Binder mutations against a YqcC family protein

The target was a YqcC family protein from Gammaproteobacteria: MAAQIRLKLRELLSSLENELQQLGWWQQQEPSIEALQSQQPFCVDTLEFAQWLQWVFVPRMLSILDSGHALPSQCAIFEMAEVVYREQRTTVATLLDCLKCIDATIMTSNRLG

The starting design was an 80-residue minibinder: MMEKYGLKPKPWKFLMKAVKELSANGSLTVDEAVEKAEKVMEEALAEIPDEEDREFNRAFMKAYVAMSMMVLQQERLDRQ

A model of the two together, with the target as the first chain:
């Protein structure tokens, strides 16, 4: 159960990367250290949401998985993404589905744990 | 930048300050910090009178609290 959830999350993070690449939103050059250290939520003053997903969210989730530490108790990235991309829902449908599955997988882990 | 998404600055500053204080409080478990942060989030949302604005901000605030507590949990576990 716990190992299957962690494997599922790793697969979903890979799918998220692939989808950002398909959309043309996966960047080769990392933002500046100052941009990444924004004190605003989600680096809204320095990053687009897709950049935040690539450079902040994905690395954080992979670090948690690689550490073997307990998974977070909750994640609500899908609801935020749905609002962020509300005028582009068709274009980002696969991205939104992926984020929905990430949230759901973390919520399942929380219920079992 | 807050204006980019229509985020209400005053309730957000209140939430962010409270989350930072909860994260710094070594007497709280991560679960206790999550519970208290969710209560502060509802207090911040109550300061937004328009229902559409409130629910719009709720989506971001839920994600912010979750990510902040995720970071807190990992930081504490990394220290062990």
């Amino acid at each position: 159960m716990a190992a299957q959830i962690r494997l599922k999350l790793r697969e979903l993070l890979s799918s998220l990367e692939n989808e950002l690449q398909q959309l043309g939103w996966w960047q080769q050059q990392e933002p500046s250290i100052e941009a990444l250290q924004s004190q605003q939520p989600f680096c809204v003053d320095t990053l687009e949401f897709a950049q935040w997903l690539q450079w902040v969210f994905v690395p954080r989730m992979l670090s948690i998985l690689d550490s073997g530490h307990a998974l977070p108790s909750q994640c609500a990235i899908f609801e935020m993404a749905e609002v962020v991309y509300r005028e582009q829902r068709t274009t980002v449908a696969t991205l939104l589905d992926c984020l929905k599955c990430i949230d759901a997988t973390i919520m399942t882990s929380n219920r079992l744990g | 930048m807050m204006e980019k998404y229509g985020l209400k600055p005053k309730p957000w500053k209140f939430l962010m300050k409270a989350v930072k204080e909860l994260s710094a409080n070594g007497s709280l478990t991560v679960d206790e910090a999550v519970e208290k942060a969710e209560k502060v989030m509802e207090e911040a949302l109550a300061e937004i009178p328009d229902e559409e604005d409130r629910e719009f901000n709720r989506a971001f605030m839920k994600a912010y609290v979750a990510m902040s507590m995720m970071v807190l949990q990992q930081e504490r576990l990394d220290r062990q």

All structures and outcomes here are computed predictions, plausible but untested by experiment.

1. Q74H in the starting binder made predicted binding much weaker. In helix 3, the binder's Gln74 had hydrogen-bonded to target Arg60 and Ser63 while resting against Ile64. Histidine kept the latter two contacts but exchanged the Arg60 bond for one to target His69, apparently a poor trade. The starting design remained the current lead.

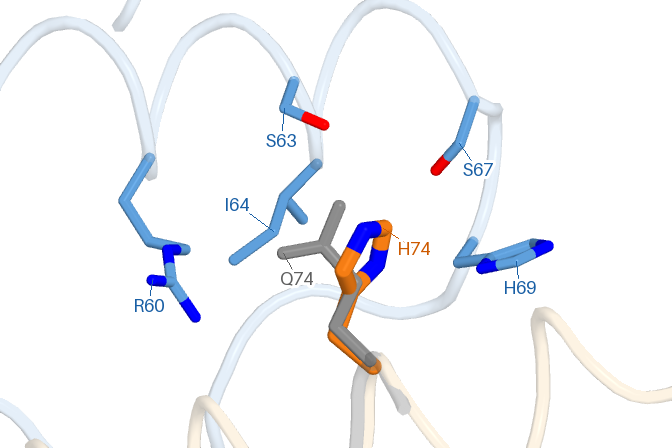
Q74H, with the old side chain in gray, the new in orange, and target residues including Arg60, Ser63 and His69 in blue. Only one of the repeated predictions is pictured each time, with dashes for its possible hydrogen bonds; the discussion ignores those that don't recur across predictions.

2. W12Y and L77N together were strongly disfavored by the calculation. The new tyrosine in helix 1 still met target Pro41, and the asparagine in helix 3 still met target His69. Elsewhere, binder Phe60 and Tyr64 lost contact with target Val84 and Phe42, respectively, while binder Met1 reached target Gln40. Looser hydrophobic packing may explain the loss, but neither mutation can be blamed individually.

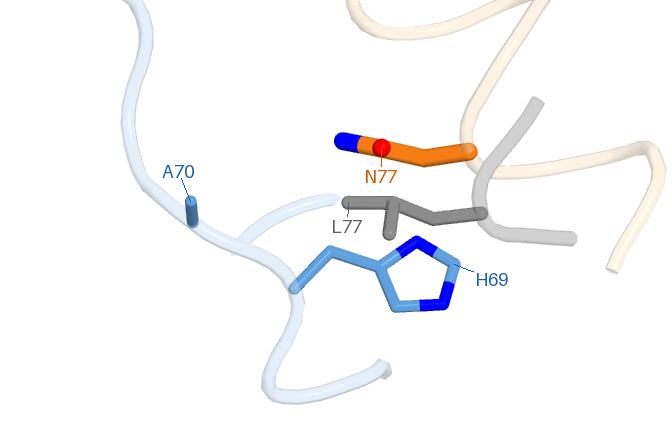
L77N beside target His69 and Ala70.

3. With M70V and Q74F, both in helix 3, the modelled interaction got much weaker. Binder Met70 had nestled among target Met61, Ile64 and Pro72, whereas the shorter valine only grazed Pro72. Phenylalanine lay against target Arg60 but could not replace glutamine's hydrogen bonds. Either loss could have mattered, and some more distant packing also disappeared.

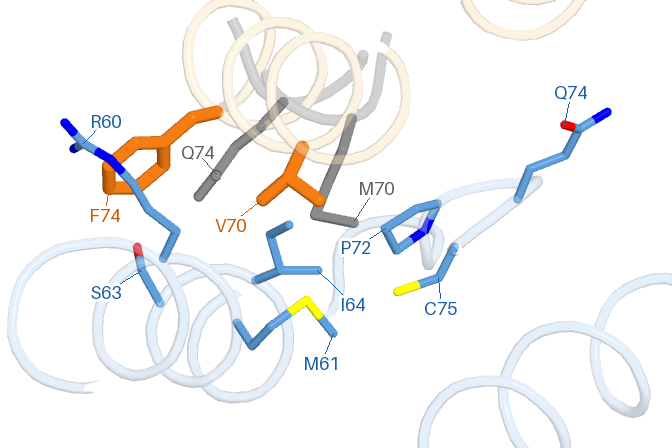
M70V and Q74F with target Arg60, Met61, Ser63, Ile64 and Pro72.

4. V34R, in helix 2, made predicted binding stronger. Valine had scarcely reached target Ser73 and Gln74, while the longer arginine packed against the target's Gln74. Binder Ala59 also gained contact with target Val83. The added packing seemingly outweighed a lost hydrogen bond between binder Glu38 and target Gln74, and this design became the current lead.

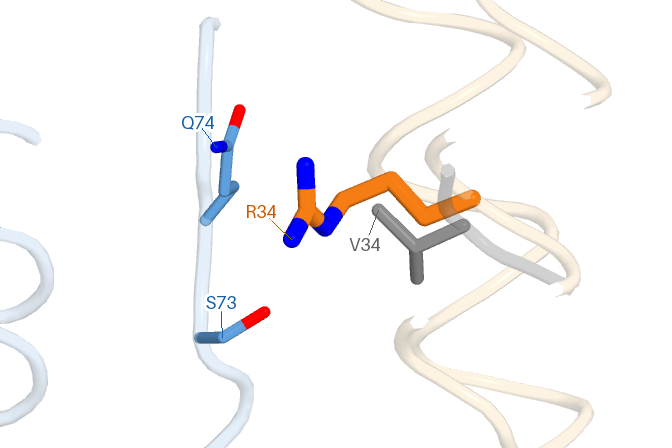
V34R next to target Ser73 and Gln74.

5. Q74H, now on the lead carrying V34R, had a negative predicted effect. Histidine preserved the contacts with target Ser63 and Ile64 but again made no hydrogen bond to Arg60, and binder Asp78 lost its bond to target His69. Glutamine's flexible amide, which both donates and accepts hydrogen bonds, probably bridged the two polar partners better than a rigid ring.

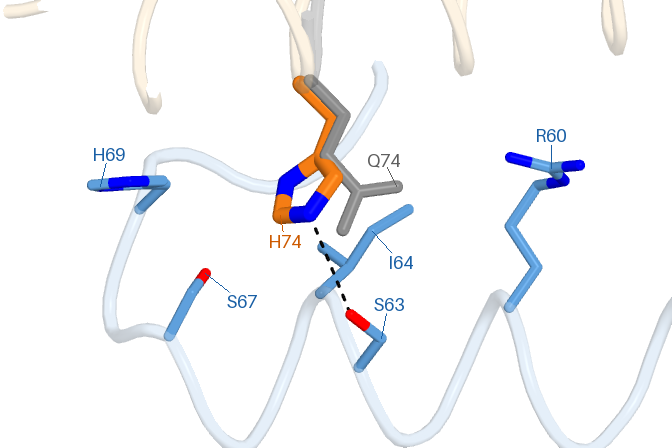
Q74H among target Arg60, Ser63, Ile64 and His69.

6. The combination of Y5F and Q74R was disfavored by the calculation. In the binder's N-terminal loop, phenylalanine kept tyrosine's contact with target Val44 but swapped Val84 for Asp45. Arginine bonded to target Ser63 and gave up Arg60 and Ile64, as might be expected of a positive charge near another arginine. The salt bridge from binder Lys4 to target Glu48 was among other losses, and the mutations' effects could not be separated.

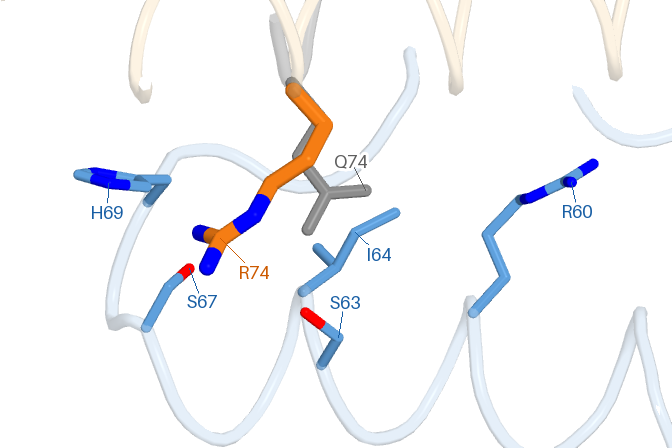
Q74R with target Arg60, Ser63 and Ile64.

7. F60G, in helix 3, left predicted binding far weaker. The binder's aromatic ring had covered target Met80, Val83 and Val84, whereas glycine only brushed target Phe42 and Met80. Removing the side chain probably left this hydrophobic patch uncovered, and glycine may also have destabilized the helix.

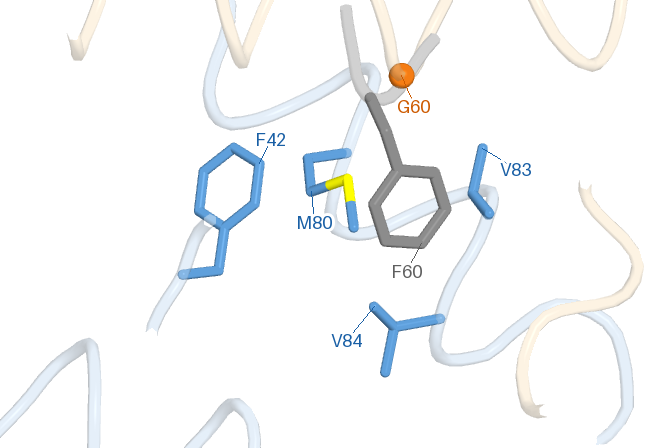
F60G facing target Phe42, Met80, Val83 and Val84.

8. L77E left the modelled interaction essentially unchanged. Near the end of helix 3, glutamate leaned on target His69 as leucine had, and added a hydrogen bond to the backbone of target Ala70. That bond may only have repaid the cost of displacing water. The mutation was not carried forward.

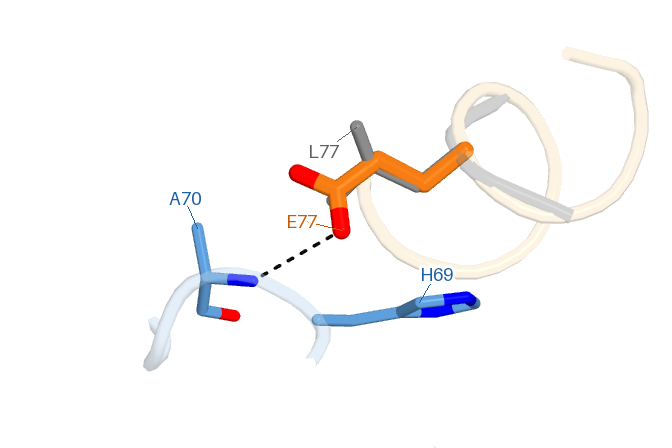
L77E alongside target His69 and Ala70.

9. For E38A with Y64F, the predicted effect was negative. In helix 2, binder Glu38 had only a marginal contact with target Gln74, and alanine made no stable contact. In helix 3, phenylalanine sat against target Pro41 and Phe42 just as tyrosine had. These contacts did not explain the decline or show which mutation caused it.

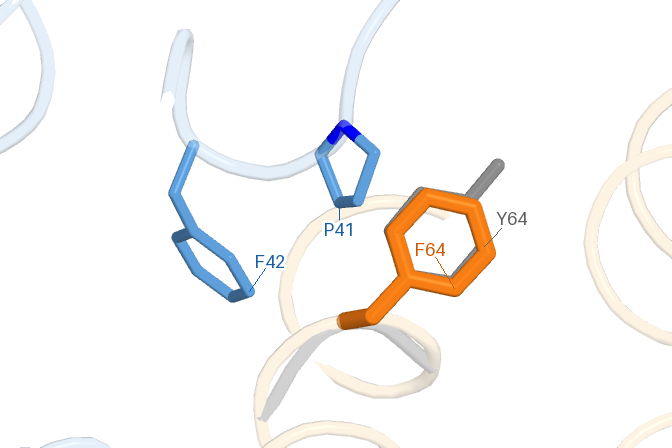
Y64F against target Pro41 and Phe42.

10. A66F, in helix 3, weakened the modelled interaction. Alanine had touched target Gln74, and phenylalanine additionally reached target Phe57, Pro72 and Cys75. However, binder Ala59 parted from target Val83, and the binder's Gln74 from target Ile64. The ring may have won its local contacts by shifting the rest of the helix.

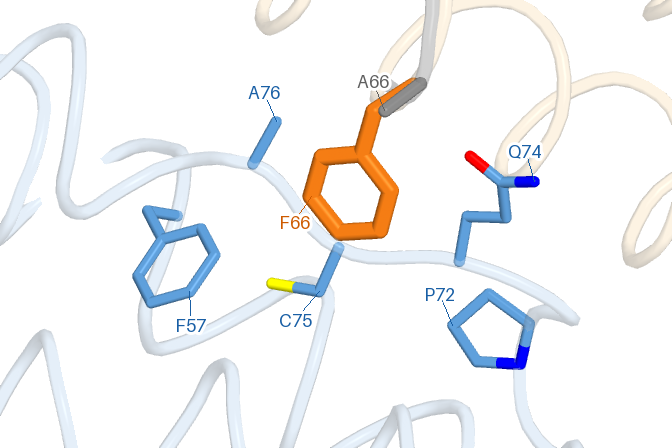
A66F with target Phe57, Pro72, Gln74 and Cys75.

11. L77F was neither favored nor disfavored by the calculation. The ring retained leucine's contact with target His69 and extended to Ala70, while binder Asp78 lost its hydrogen bond to target His69. As with glutamate, reaching Ala70 brought no net gain, so the current lead kept leucine.

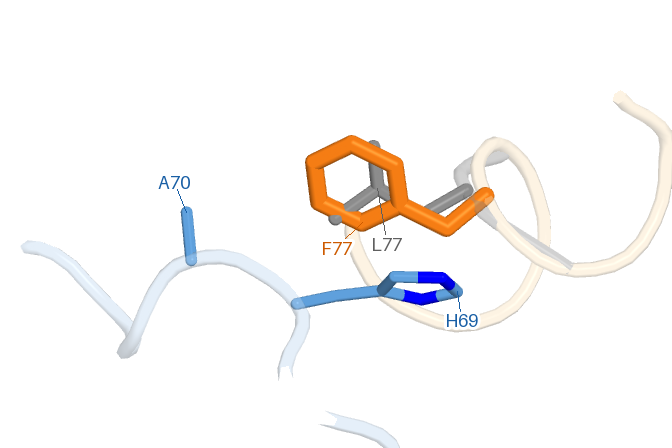
L77F near target His69 and Ala70.

12. A63L, in helix 3, had a strongly negative predicted effect. Alanine had fitted against target Phe42 and Met80, and leucine reached on to target Trp52 and Ile77. Meanwhile, binder Arg34, Phe56 and Ala59 lost their respective contacts with target Gln74, Arg86 and Val83. This suggested a tight site where extra bulk wedged neighbouring surfaces apart.

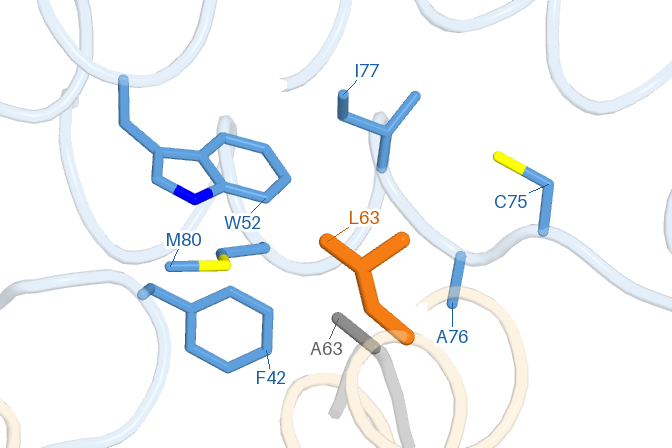
A63L amid target Phe42, Trp52, Ile77 and Met80.

13. M67F, in helix 3, was favored by the calculation. Methionine had contacted target Trp52 and Phe57, and phenylalanine held both while adding target Val56 and Arg60. A flat ring plausibly suited this aromatic surface, and here added bulk cost no contacts elsewhere. The design, carrying V34R and M67F, became the current lead.

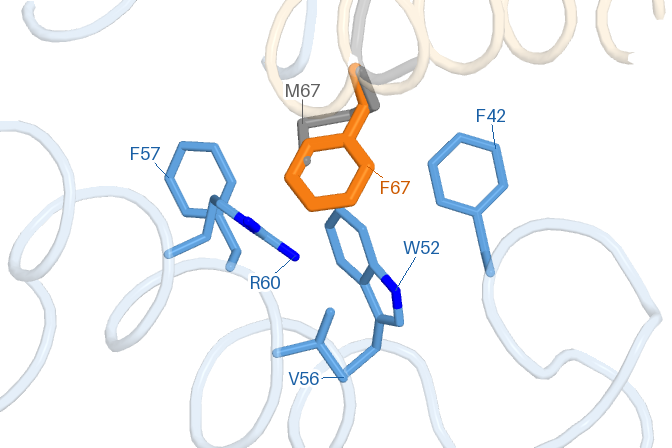
M67F among target Trp52, Val56, Phe57 and Arg60.

14. After R34L, predicted binding was about the same. Leucine lay against target Gln74 just as arginine had, implying that the earlier gain over valine came from reach more than charge. Arginine stayed in the current lead.

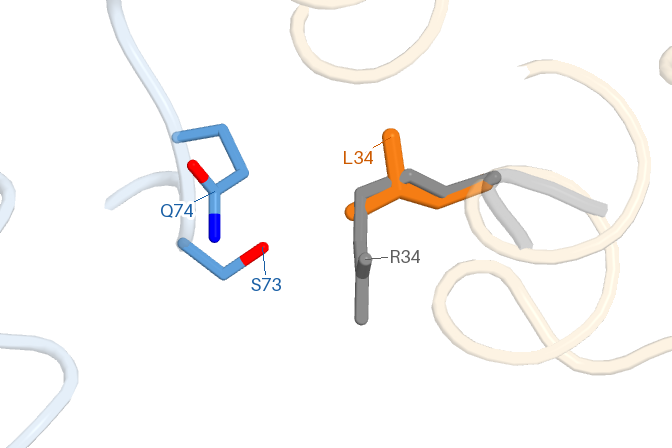
R34L beside target Ser73 and Gln74.

15. F67R was heavily disfavored by the calculation. Phenylalanine had rested on target Trp52, Val56, Phe57 and Arg60, but with arginine the model found no reliable bound arrangement, so new contacts could not be assigned. Placing a positive charge on a largely hydrophobic surface, next to target Arg60, was the likely problem.

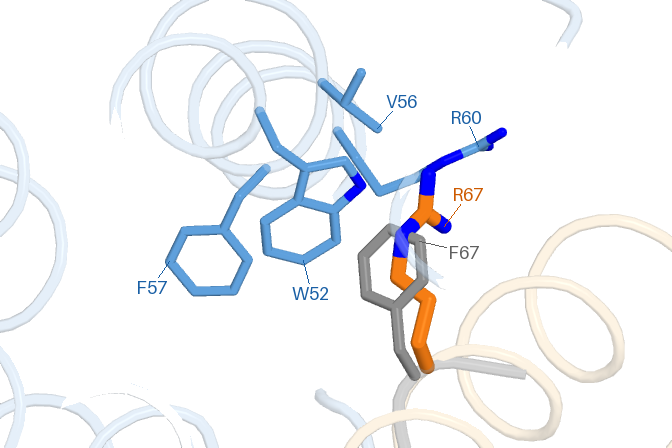
F67R with target Trp52, Val56, Phe57 and Arg60.

16. M2Y, in the N-terminal loop, had a neutral predicted effect. Methionine had touched target Pro41, whereas tyrosine met target Gln40 and Val44 and hydrogen-bonded to Gln40. The two sets of contacts appeared to be of similar value, and methionine was retained.

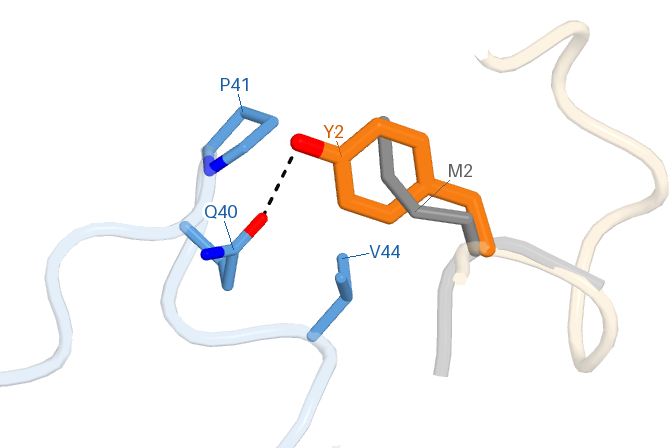
M2Y near target Gln40, Pro41 and Val44.

17. With E38K and F56I, the modelled interaction got stronger. Binder Glu38 had made no lasting contact in the current lead, while lysine hydrogen-bonded to target Gln74. In helix 3, isoleucine kept phenylalanine's contact with target Val83 but not Arg86. Binder Arg34 also gained a hydrogen bond to target Ser73, and binder Phe60 reached target Phe42. These additions may explain the gain, though neither mutation was tested alone. Both were kept.

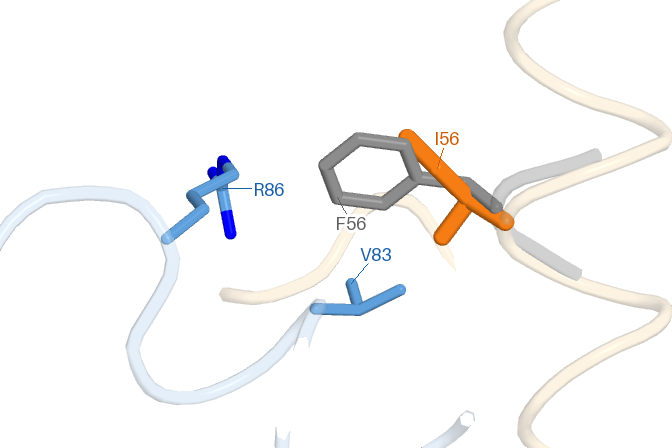
F56I alongside target Val83 and Arg86.

The best design overall carried V34R, E38K, F56I and M67F. Its interface was modelled with confidence, and its predicted binding was much stronger than that of the starting design.

Its sequence was: MMEKYGLKPKPWKFLMKAVKELSANGSLTVDEAREKAKKVMEEALAEIPDEEDREINRAFMKAYVAFSMMVLQQERLDRQ

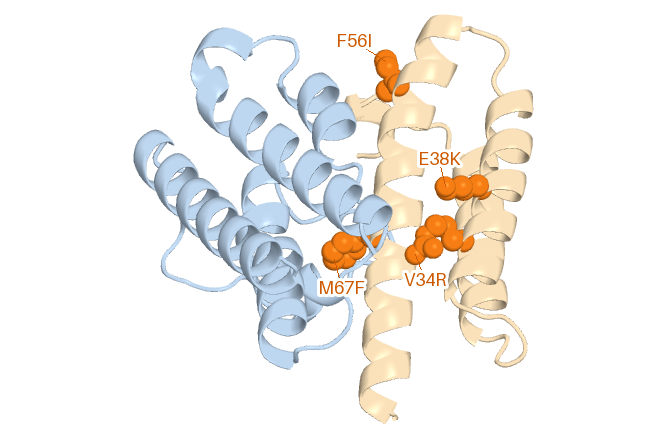
The final complex, with the target in pale blue, the binder in pale orange, and side chains that differ from the start as orange spheres.

Against this target, the predictions favored an interface carried mainly by helix 3, with side chains sized to each site. Aromatic rings suited binder position 60, over target Met80, Val83 and Val84, and position 67, against target Trp52 and Phe57. Between them, binder positions 63 and 66 did better with alanine than with the bulkier residues tried, even though those touched more of the target. Glutamine was preferred at binder position 74, where it alone of the residues tried hydrogen-bonded to both target Arg60 and Ser63. The long side chain of binder Met70 also looked worth keeping, although it was never changed alone.

In helix 2, the calculation favored enough length at binder position 34 to reach target Gln74, with arginine and leucine serving about equally. Binder Lys38 and Ile56 were supported only as a pair, while positions 2 and 77 tolerated the single mutations tried without benefit. The changes to avoid, according to the predictions, were stripping the side chain from binder position 60, crowding 63 or 66, putting a positive charge at 67, and replacing the glutamine at 74.